# Side-chain preferences at a nanobody interface with an ABC transporter ATP-binding protein

A phenylalanine, presented on a strand with other aromatic residues nearby and acidic ones around the margins, marked the site studied here. The target was an ABC transporter ATP-binding protein from Gammaproteobacteria, possibly a single domain of it, and the binder was a nanobody. All structures and binding effects were computed and would need to be confirmed by experiment.

Target sequence: MRFLISPFVGAGKIKFGMTPDQVRLLLGEVFDSFKRTEEYVFPCDYFENLGVFAYYNASGVLEAIEFTEPAVPEFEEMDLLKIHFKDLITYLSDKDKDLEVESDSLTSHVLGIGAYAPDADDNTSLPAESIIVFENGYYD

Starting nanobody: EVQLVESGGGLVQAGESLRLSCAASGSTRSFNFLGWYRQPPGKQREGVAAILPSPSGLYAESVKGRFAISKANAKNTVYLQMNSLRPEDTAVYYCKVRLRSVVYWGQGTQVTVSS

The two are predicted to dock like this:
């Protein structure tokens, strides 16, 4: 499923601020529900067949979306899970001069986009394993 | 080939603890999901806990505060510490990993909690 990223708004039909029921209506009824251990009021829905994690805040509304295969998170017509992690760094660095790059991840607070690449220490020619899009203040 | 070896199941009384372990091998790439599911008698398999992609842990509401998922160094062994066990925790427990879009399941280990 394609998810066109709109920074700080959402991806595809999924918008930050939606309730779990609203997201489930759009993504389907096949999901696993979890709680994040910190503050245990932070729900999470896992849509495994889509490759999507929906993260809800303490108020019960969507604050972040994480994509893995087979999800297609697109930004400016670029599939962010398809390109090599080194190319993703270059691509996002051109758009965010303050891009935070670590050995296994990157985070753009300007774009509300992050990526996780746990194998990048060994091979930056591999794609990221996940892309996260998040609302303003998610990492505050 | 991804291989999963589960252990730690058994019969215990309500209020006691068990620790499950799952050793995953056979992949040079990192998993994008690593966790535990369970199948209670006569019910569908349900999620219990996951440590990937969330290192601080994801938990089903029914086990939150009682179960703790952790990962040994080297990312190849995951543990499920199950405290304050209840009869409703009786199930076959399965280790689950996801490598890219492919899901792998362990063979399952029986946990039985008697009242």
């Amino acid at each position: 499923m394609r998810f066109l990223i709109s920074p700080f708004v959402g991806a595809g039909k999924i918008k930050f601020g939606m309730t779990p029921d609203q997201v489930r209506l759009l993504l389907g009824e096949v999901f696993d529900s979890f709680k994040r251990t910190e503050e245990y009021v932070f729900p999470c829905d896992y849509f495994e067949n889509l490759g999507v994690f929906a993260y809800y805040n303490a108020s019960g509304v969507l604050e972040a979306i994480e994509f893995t295969e087979p999800a297609v998170p697109e930004f400016e017509e670029m599939d962010l899970l398809k390109i090599h992690f080194k190319d993703l760094i270059t691509y996002l660095s051109d758009k965010d001069k303050d891009l935070e790059v670590e050995s296994d991840s990157l985070t753009s607070h300007v774009l509300g986009i992050g990526a996780y690449a746990p194998d990048a220490d060994d091979n930056t020619s591999l794609p990221a394993e996940s892309i996260i899009v998040f609302e303003n203040g998610y990492y505050d | 080939e991804v291989q999963l070896v589960e252990s730690g199941g058994g019969l215990v009384q309500a209020g006691e603890s068990l620790r499950l372990s799952c050793a995953a091998s056979g992949s040079t790439r990192s998993f994008n999901f690593l966790g535990w599911y369970r199948q209670p008698p006569g019910k569908q398999r349900e999620g219990v806990a996951a440590i990937l992609p969330s290192p601080s842990g994801l938990y089903a509401e029914s086990v939150k505060g009682r179960f703790a998922i952790s990962k040994a160094n080297a990312k190849n062994t995951v543990y499920l510490q199950m405290n304050s066990l209840r009869p409703e925790d009786t199930a076959v427990y399965y280790c689950k990993v996801r490598l890219r879009s492919v899901v792998y399941w362990g063979q399952g280990t029986q946990v039985t909690v008697s009242s």

Residues were numbered sequentially along each chain, without an antibody numbering scheme. The phenylalanine was target F53. In the starting model, binder F33 in CDR1 and P53 and L58 in CDR2 lay against it, while binder R29, K96 and R100 formed salt bridges with target E129, E48 and E69, respectively. In each round, substitutions were made in the best design so far, called the reference, and judged against it.

## 1. P53A/L99I

P53A/L99I was predicted to be harmful and was not kept. In CDR2, proline had rested against target F53, whereas alanine lay against target Y116. Binder F33 also left target F53, and binder G57 lost its backbone hydrogen bond with target T37. CDR3 position 99 made no lasting contact with either side chain, so losing the rigid proline was the likelier cause.

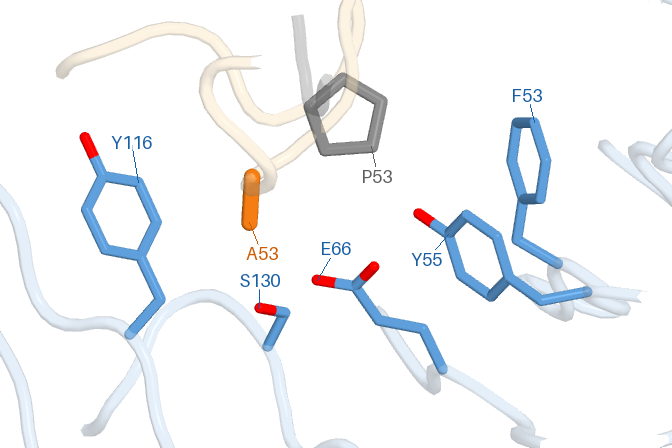
P53A near target F53, Y55 and Y116, with the old side chain gray, the new one orange and target residues blue. The close-ups each come from a single predicted structure, whose polar contacts are dashed; some don't hold up in repeat predictions, and the text doesn't count them.

## 2. N32H/S56R

The prediction for N32H/S56R was strongly harmful, and the starting design remained the reference. Binder N32 in CDR1 had lain against target T68, and S56 in CDR2 had only grazed target T37. Both replacements were larger, but the variant could not be placed reliably on the target, so crowding was only a conjecture.

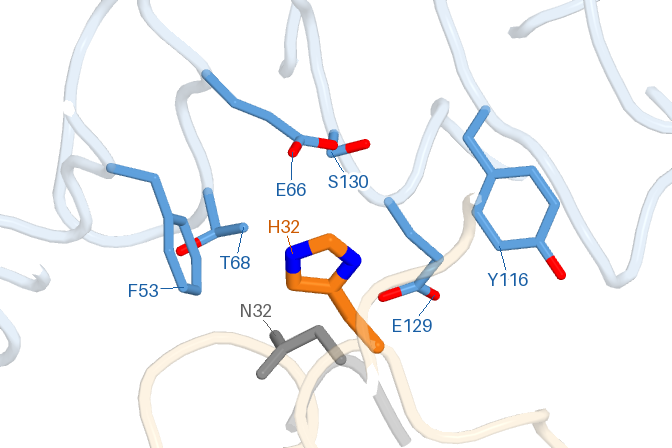
N32H beside target F53, T68 and E129.

## 3. R29Y/P53Q

R29Y/P53Q was predicted to be very harmful and was discarded. No dependable binding arrangement emerged. Tyrosine lacked the charge that had paired CDR1 with target E129, and glutamine put a flexible polar chain where proline had met target F53. Either change could have been responsible.

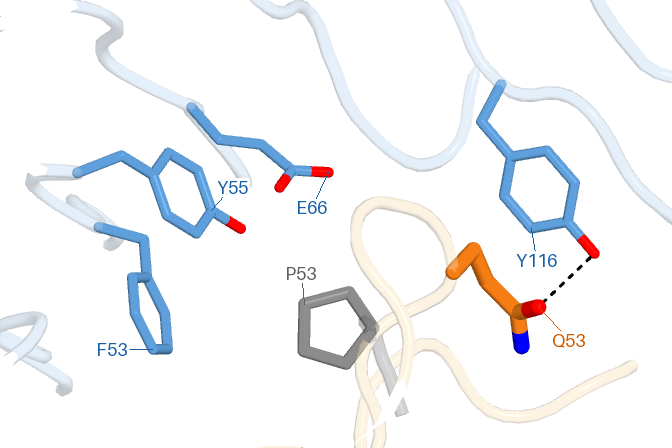
P53Q near target F53, Y55 and E66.

## 4. R29Y/R100S

Pairing R29Y with R100S was predicted to be harmful, leaving the reference unchanged. Binder Y29 leaned on target L126 instead of bridging to E129, and S100 in CDR3 offered target E69 a hydrogen bond in place of a salt bridge. The backbone bond between binder G57 and target T37 also disappeared. Neutral contacts apparently made a poor exchange for charge pairs on this acidic surface.

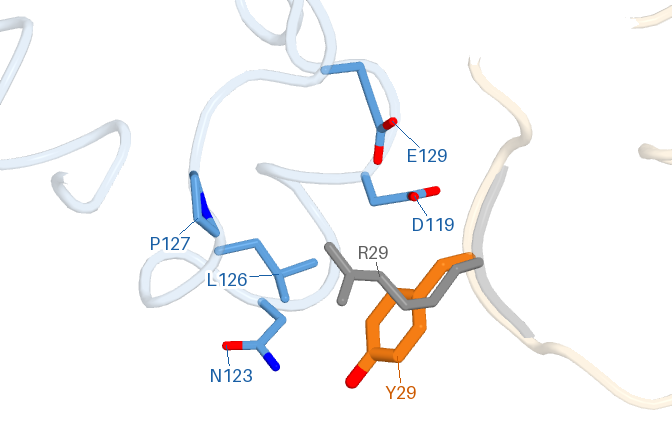
R29Y among target L126, P127 and E129.

## 5. S30R/N32E

S30R/N32E, both in CDR1, was predicted to be severely harmful and was set aside. The model gave no trustworthy placement. Binder S30 had fitted against target P118 and hydrogen-bonded to D119, a close fit that arginine may have been too long to reproduce. Glutamate at binder position 32 also brought negative charge toward target E69 and E129.

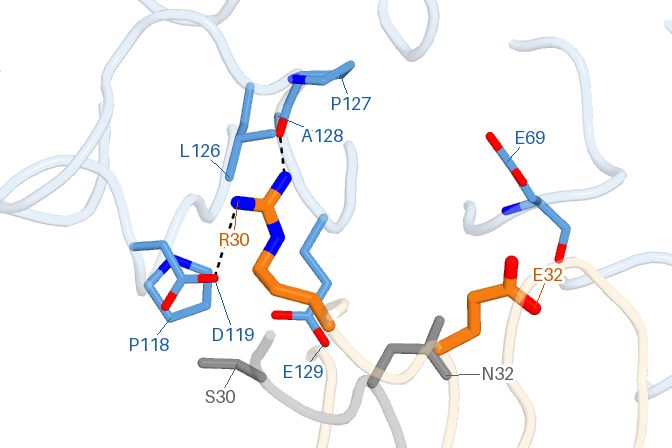
S30R/N32E with target E69, P118, D119 and E129.

## 6. G57L/R98V

For G57L/R98V, the predicted effect was very harmful, and the reference stood. Binder G57 in CDR2 had shared a backbone hydrogen bond with target T37, while R98 in CDR3 had hydrogen-bonded to target T68 and the backbone of E69. Valine could not supply those side-chain bonds, but without a credible modelled complex the cause remained unresolved.

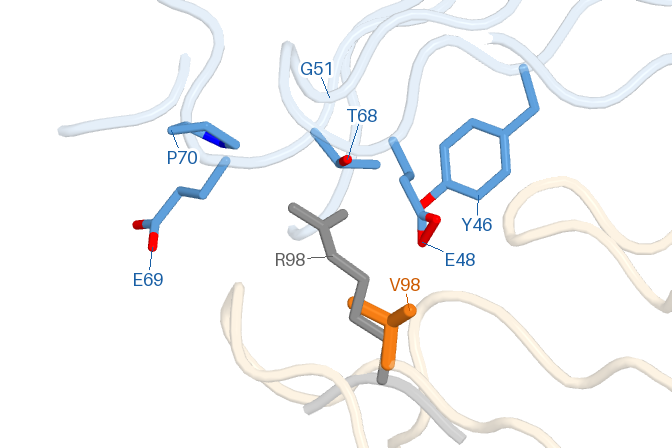
R98V near target Y46, E48, T68 and E69.

## 7. L58R/K96D

L58R/K96D was predicted to be strongly harmful and was dropped. Its position on the target was uncertain. Binder L58 had nestled among target F34, R36, C44 and F53, a largely nonpolar setting in which arginine would also meet a like charge. In CDR3, aspartate reversed the charge that had paired with target E48. Both changes plausibly contributed.

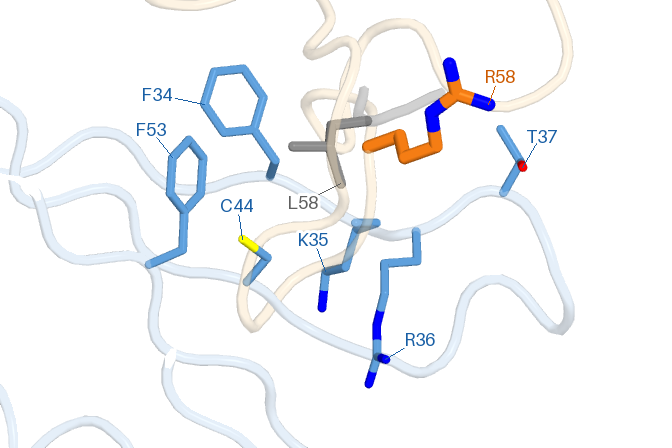
L58R near target F34, R36, C44 and F53, with the variant laid onto the earlier design's pose.

## 8. L52P/S101G

L52P/S101G was predicted to be helpful and became the reference. Leucine in CDR2 had made no persistent contact, whereas proline settled against target F53. Nearby, binder P53 gained contact with target S130 and the backbone of binder S54 hydrogen-bonded to target E66. Binder V103 also reached target E48. Position 101 in CDR3 merely brushed target E69 before and after. The contacts suggested that proline shaped CDR2 to the aromatic surface, although its effect was not isolated.

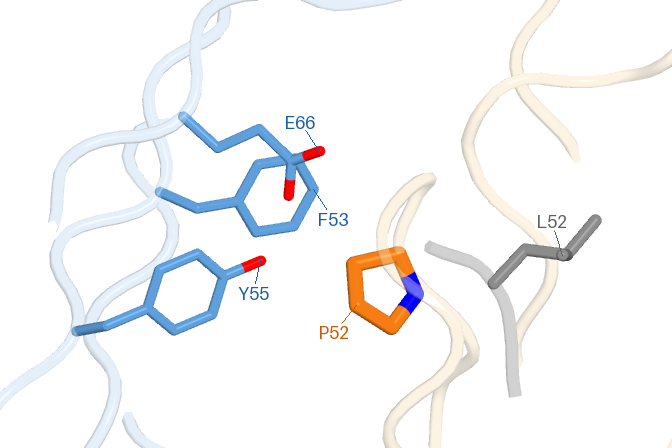
L52P beside target F53, Y55 and E66.

## 9. N32G/P53T

A strongly harmful effect was predicted for N32G/P53T, which was not retained. Glycine gave up the contact with target T68 and scarcely reached E129. Threonine hydrogen-bonded to target E66 but left F53 and T68, while binder S54 lost its own bonds to E66. Although binder R98 gained a hydrogen bond to target Y46, the new polar contacts apparently could not replace the close fit of the old side chains.

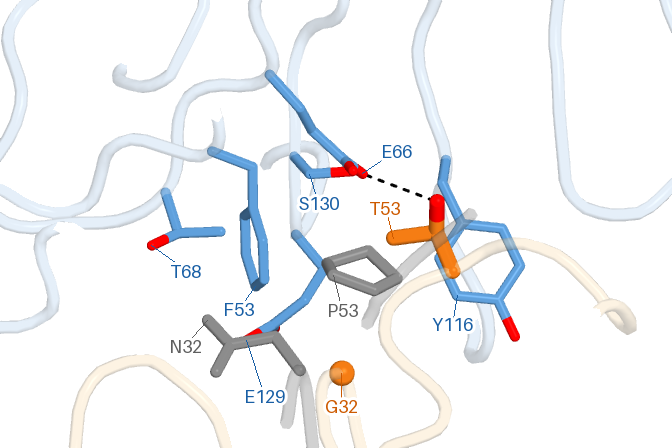
P53T/N32G with target F53, E66, T68 and E129.

## 10. S56I/G57L

S56I/G57L, in CDR2, was predicted to be helpful and was carried forward. Serine had lacked a stable partner, but isoleucine lay against target R36 and Y55. Binder G57 had only skimmed the target in the reference, whereas leucine contacted target T37 and restored the backbone hydrogen bond. Added nonpolar contact probably outweighed the loss of binder P53's contact with target E66. G57L had also appeared in round 6, so its value seemed to depend on the accompanying residues.

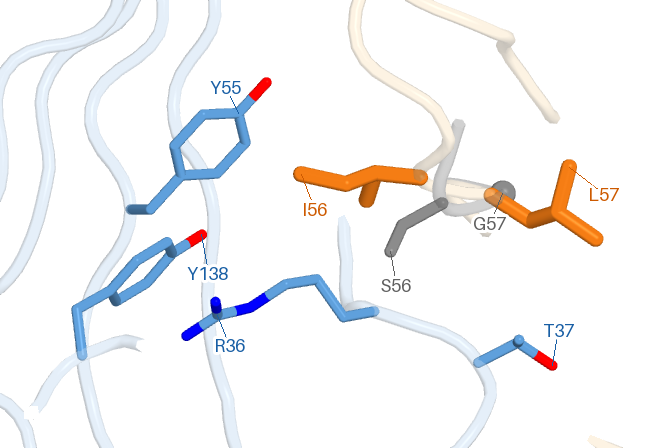
G57L/S56I beside target R36, T37 and Y55.

## 11. K96F/G101F

The CDR3 pair K96F/G101F was predicted to be very harmful and was rejected. Binder F96 lost the salt bridge to target E48 and found no other partner. F101 reached target Y46 and F53, but the nanobody shifted, and binder S54 and P55 left target Y116. The new aromatic contact may have come at the expense of the established fit.

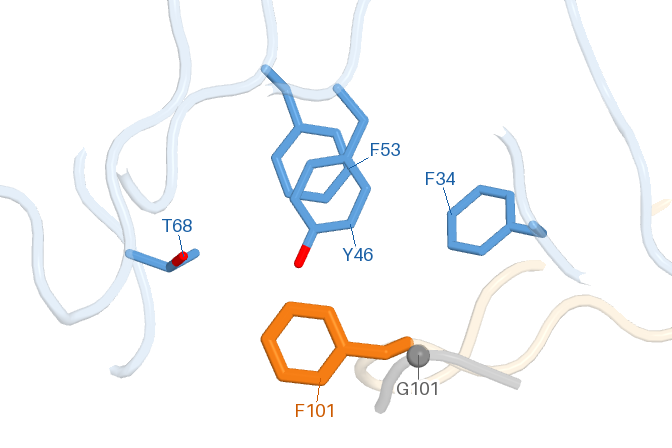
G101F near target Y46 and F53, with the old binder laid onto the new pose.

## 12. N32S/R98V

With N32S/R98V, the prediction was helpful, and this variant became the reference. Asparagine had by then been lying against target E129, and serine returned the contact to T68. Valine surrendered arginine's hydrogen bonds to target T68 and E69 and only grazed Y46 and E48. The contacts did not readily explain the gain. Together with round 6, however, the result showed that R98V was acceptable in some sequence contexts but not necessarily in others.

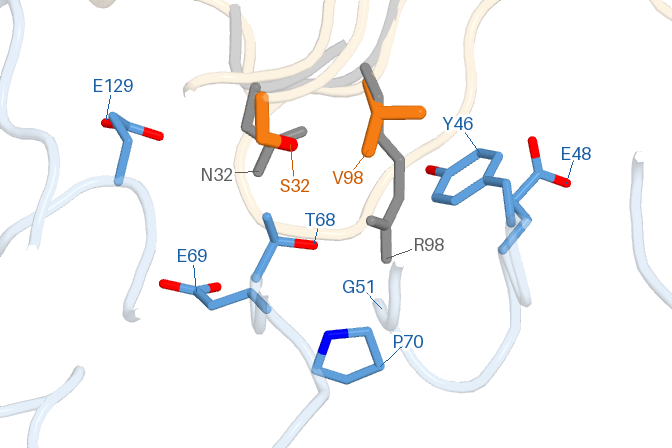
R98V/N32S with target Y46, E48, T68 and E129.

## 13. V98D/G101A

V98D/G101A was predicted to be harmful and went no further. Aspartate placed a negative charge close to target E48, and binder V103 lost contact with that glutamate. Alanine met target E69 more closely than glycine had, and binder R100 gained a salt bridge with target E129. Repulsion from E48 was the most plausible reason for the net loss.

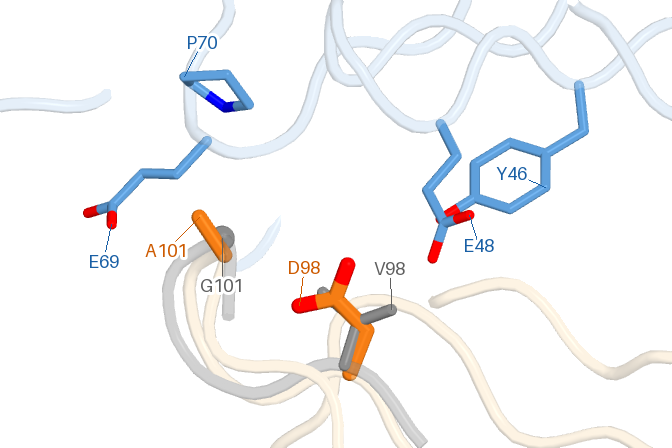
G101A/V98D near target Y46, E48 and E69.

## 14. F33L/L58K

The model predicted F33L/L58K to be severely harmful, so the reference was kept. Leucine in CDR1 preserved the contacts with target Y46 and F53. Lysine, however, abandoned the pocket lined by target F34, R36, C44 and F53 for a salt bridge with E63 and contacts with Y138. The nanobody moved, and binder I56 left target R36. As in round 7, the pocket appeared unsuited to a positive charge.

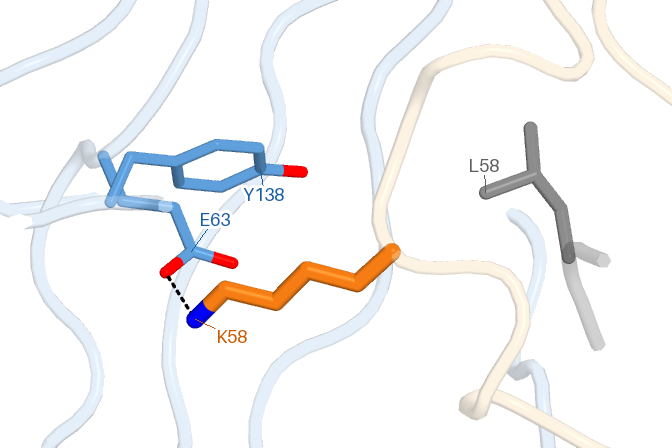
L58K with target E63 and Y138, with the old binder laid onto the new pose.

## 15. K96N/G101N

K96N/G101N was predicted to be strongly harmful and was not adopted. Asparagine at binder position 96, short and neutral, lost hold of target E48, while N101 rested against target E69. CDR1 loosened too, with binder R29 losing target E129, and S30 losing target P118 and its backbone bond to D119. Every replacement of K96 had accompanied a large predicted loss, suggesting that its salt bridge helped position the nanobody.

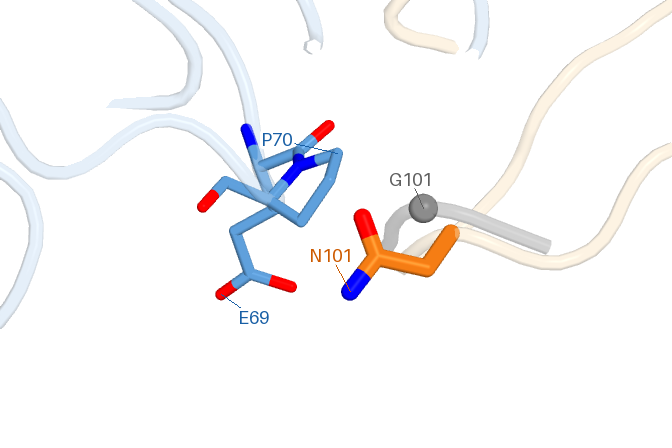
G101N beside target E69 and P70.

## 16. S30Y/V98G

S30Y/V98G was predicted to be harmful, and the reference was unchanged. Tyrosine touched target D119 but lost serine's hydrogen bonds and its contact with P118, while glycine removed even valine's light contact with target Y46 and E48. Binder R29 switched from target E129 to D121, R100 reached E129, and binder P53 left target F53. As in round 5, a bulky residue at position 30 seemed to fit poorly.

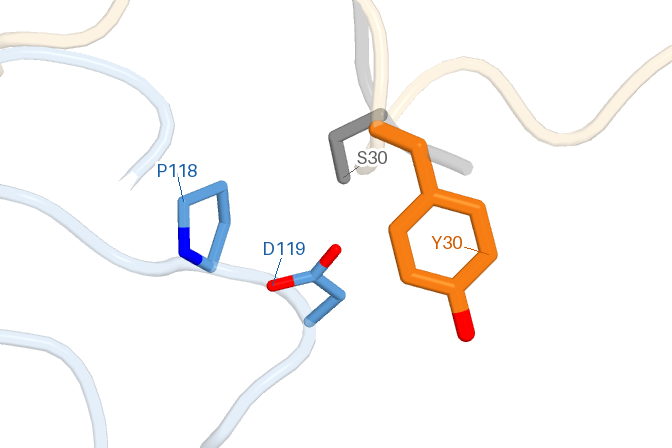
S30Y near target P118 and D119.

## The resulting design and the target's preferences

The best design came from round 12 and carried N32S/L52P/S56I/G57L/R98V/S101G. It was predicted to be far better than the starting nanobody, with a confidently modelled interface.

Final sequence: EVQLVESGGGLVQAGESLRLSCAASGSTRSFSFLGWYRQPPGKQREGVAAIPPSPILLYAESVKGRFAISKANAKNTVYLQMNSLRPEDTAVYYCKVVLRGVVYWGQGTQVTVSS

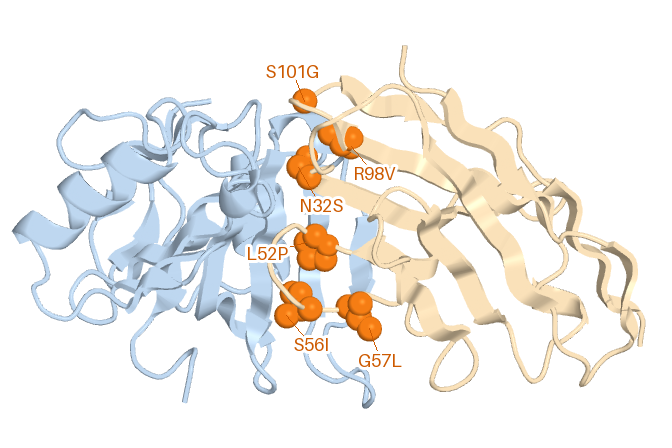
The whole final complex, with the target pale blue, the binder pale orange and side chains that differ from the start as orange spheres.

Because substitutions were always made in pairs, preferences at single positions remained inferences. The predictions favored a nonpolar center, with binder F33, P52, P53 and L58 gathered around target F53, and I56 extending the contact to target R36 and Y55. Hydrogen bonds from binder Y37 to target D32, S54 to target E66 and the Y59 backbone to target K35 supported this center.

At the margins, the predictions favored positive residues, with binder R29, K96 and R100 facing target E129, E48 and E69. They also favored serine at binder positions 30 and 32, valine at 98 in this context, and glycine at 101. They weighed against replacing P53 or K96, putting charge at 58 or bulk at 30, and placing acidic side chains at 32, 96 or 98, near the target's glutamates.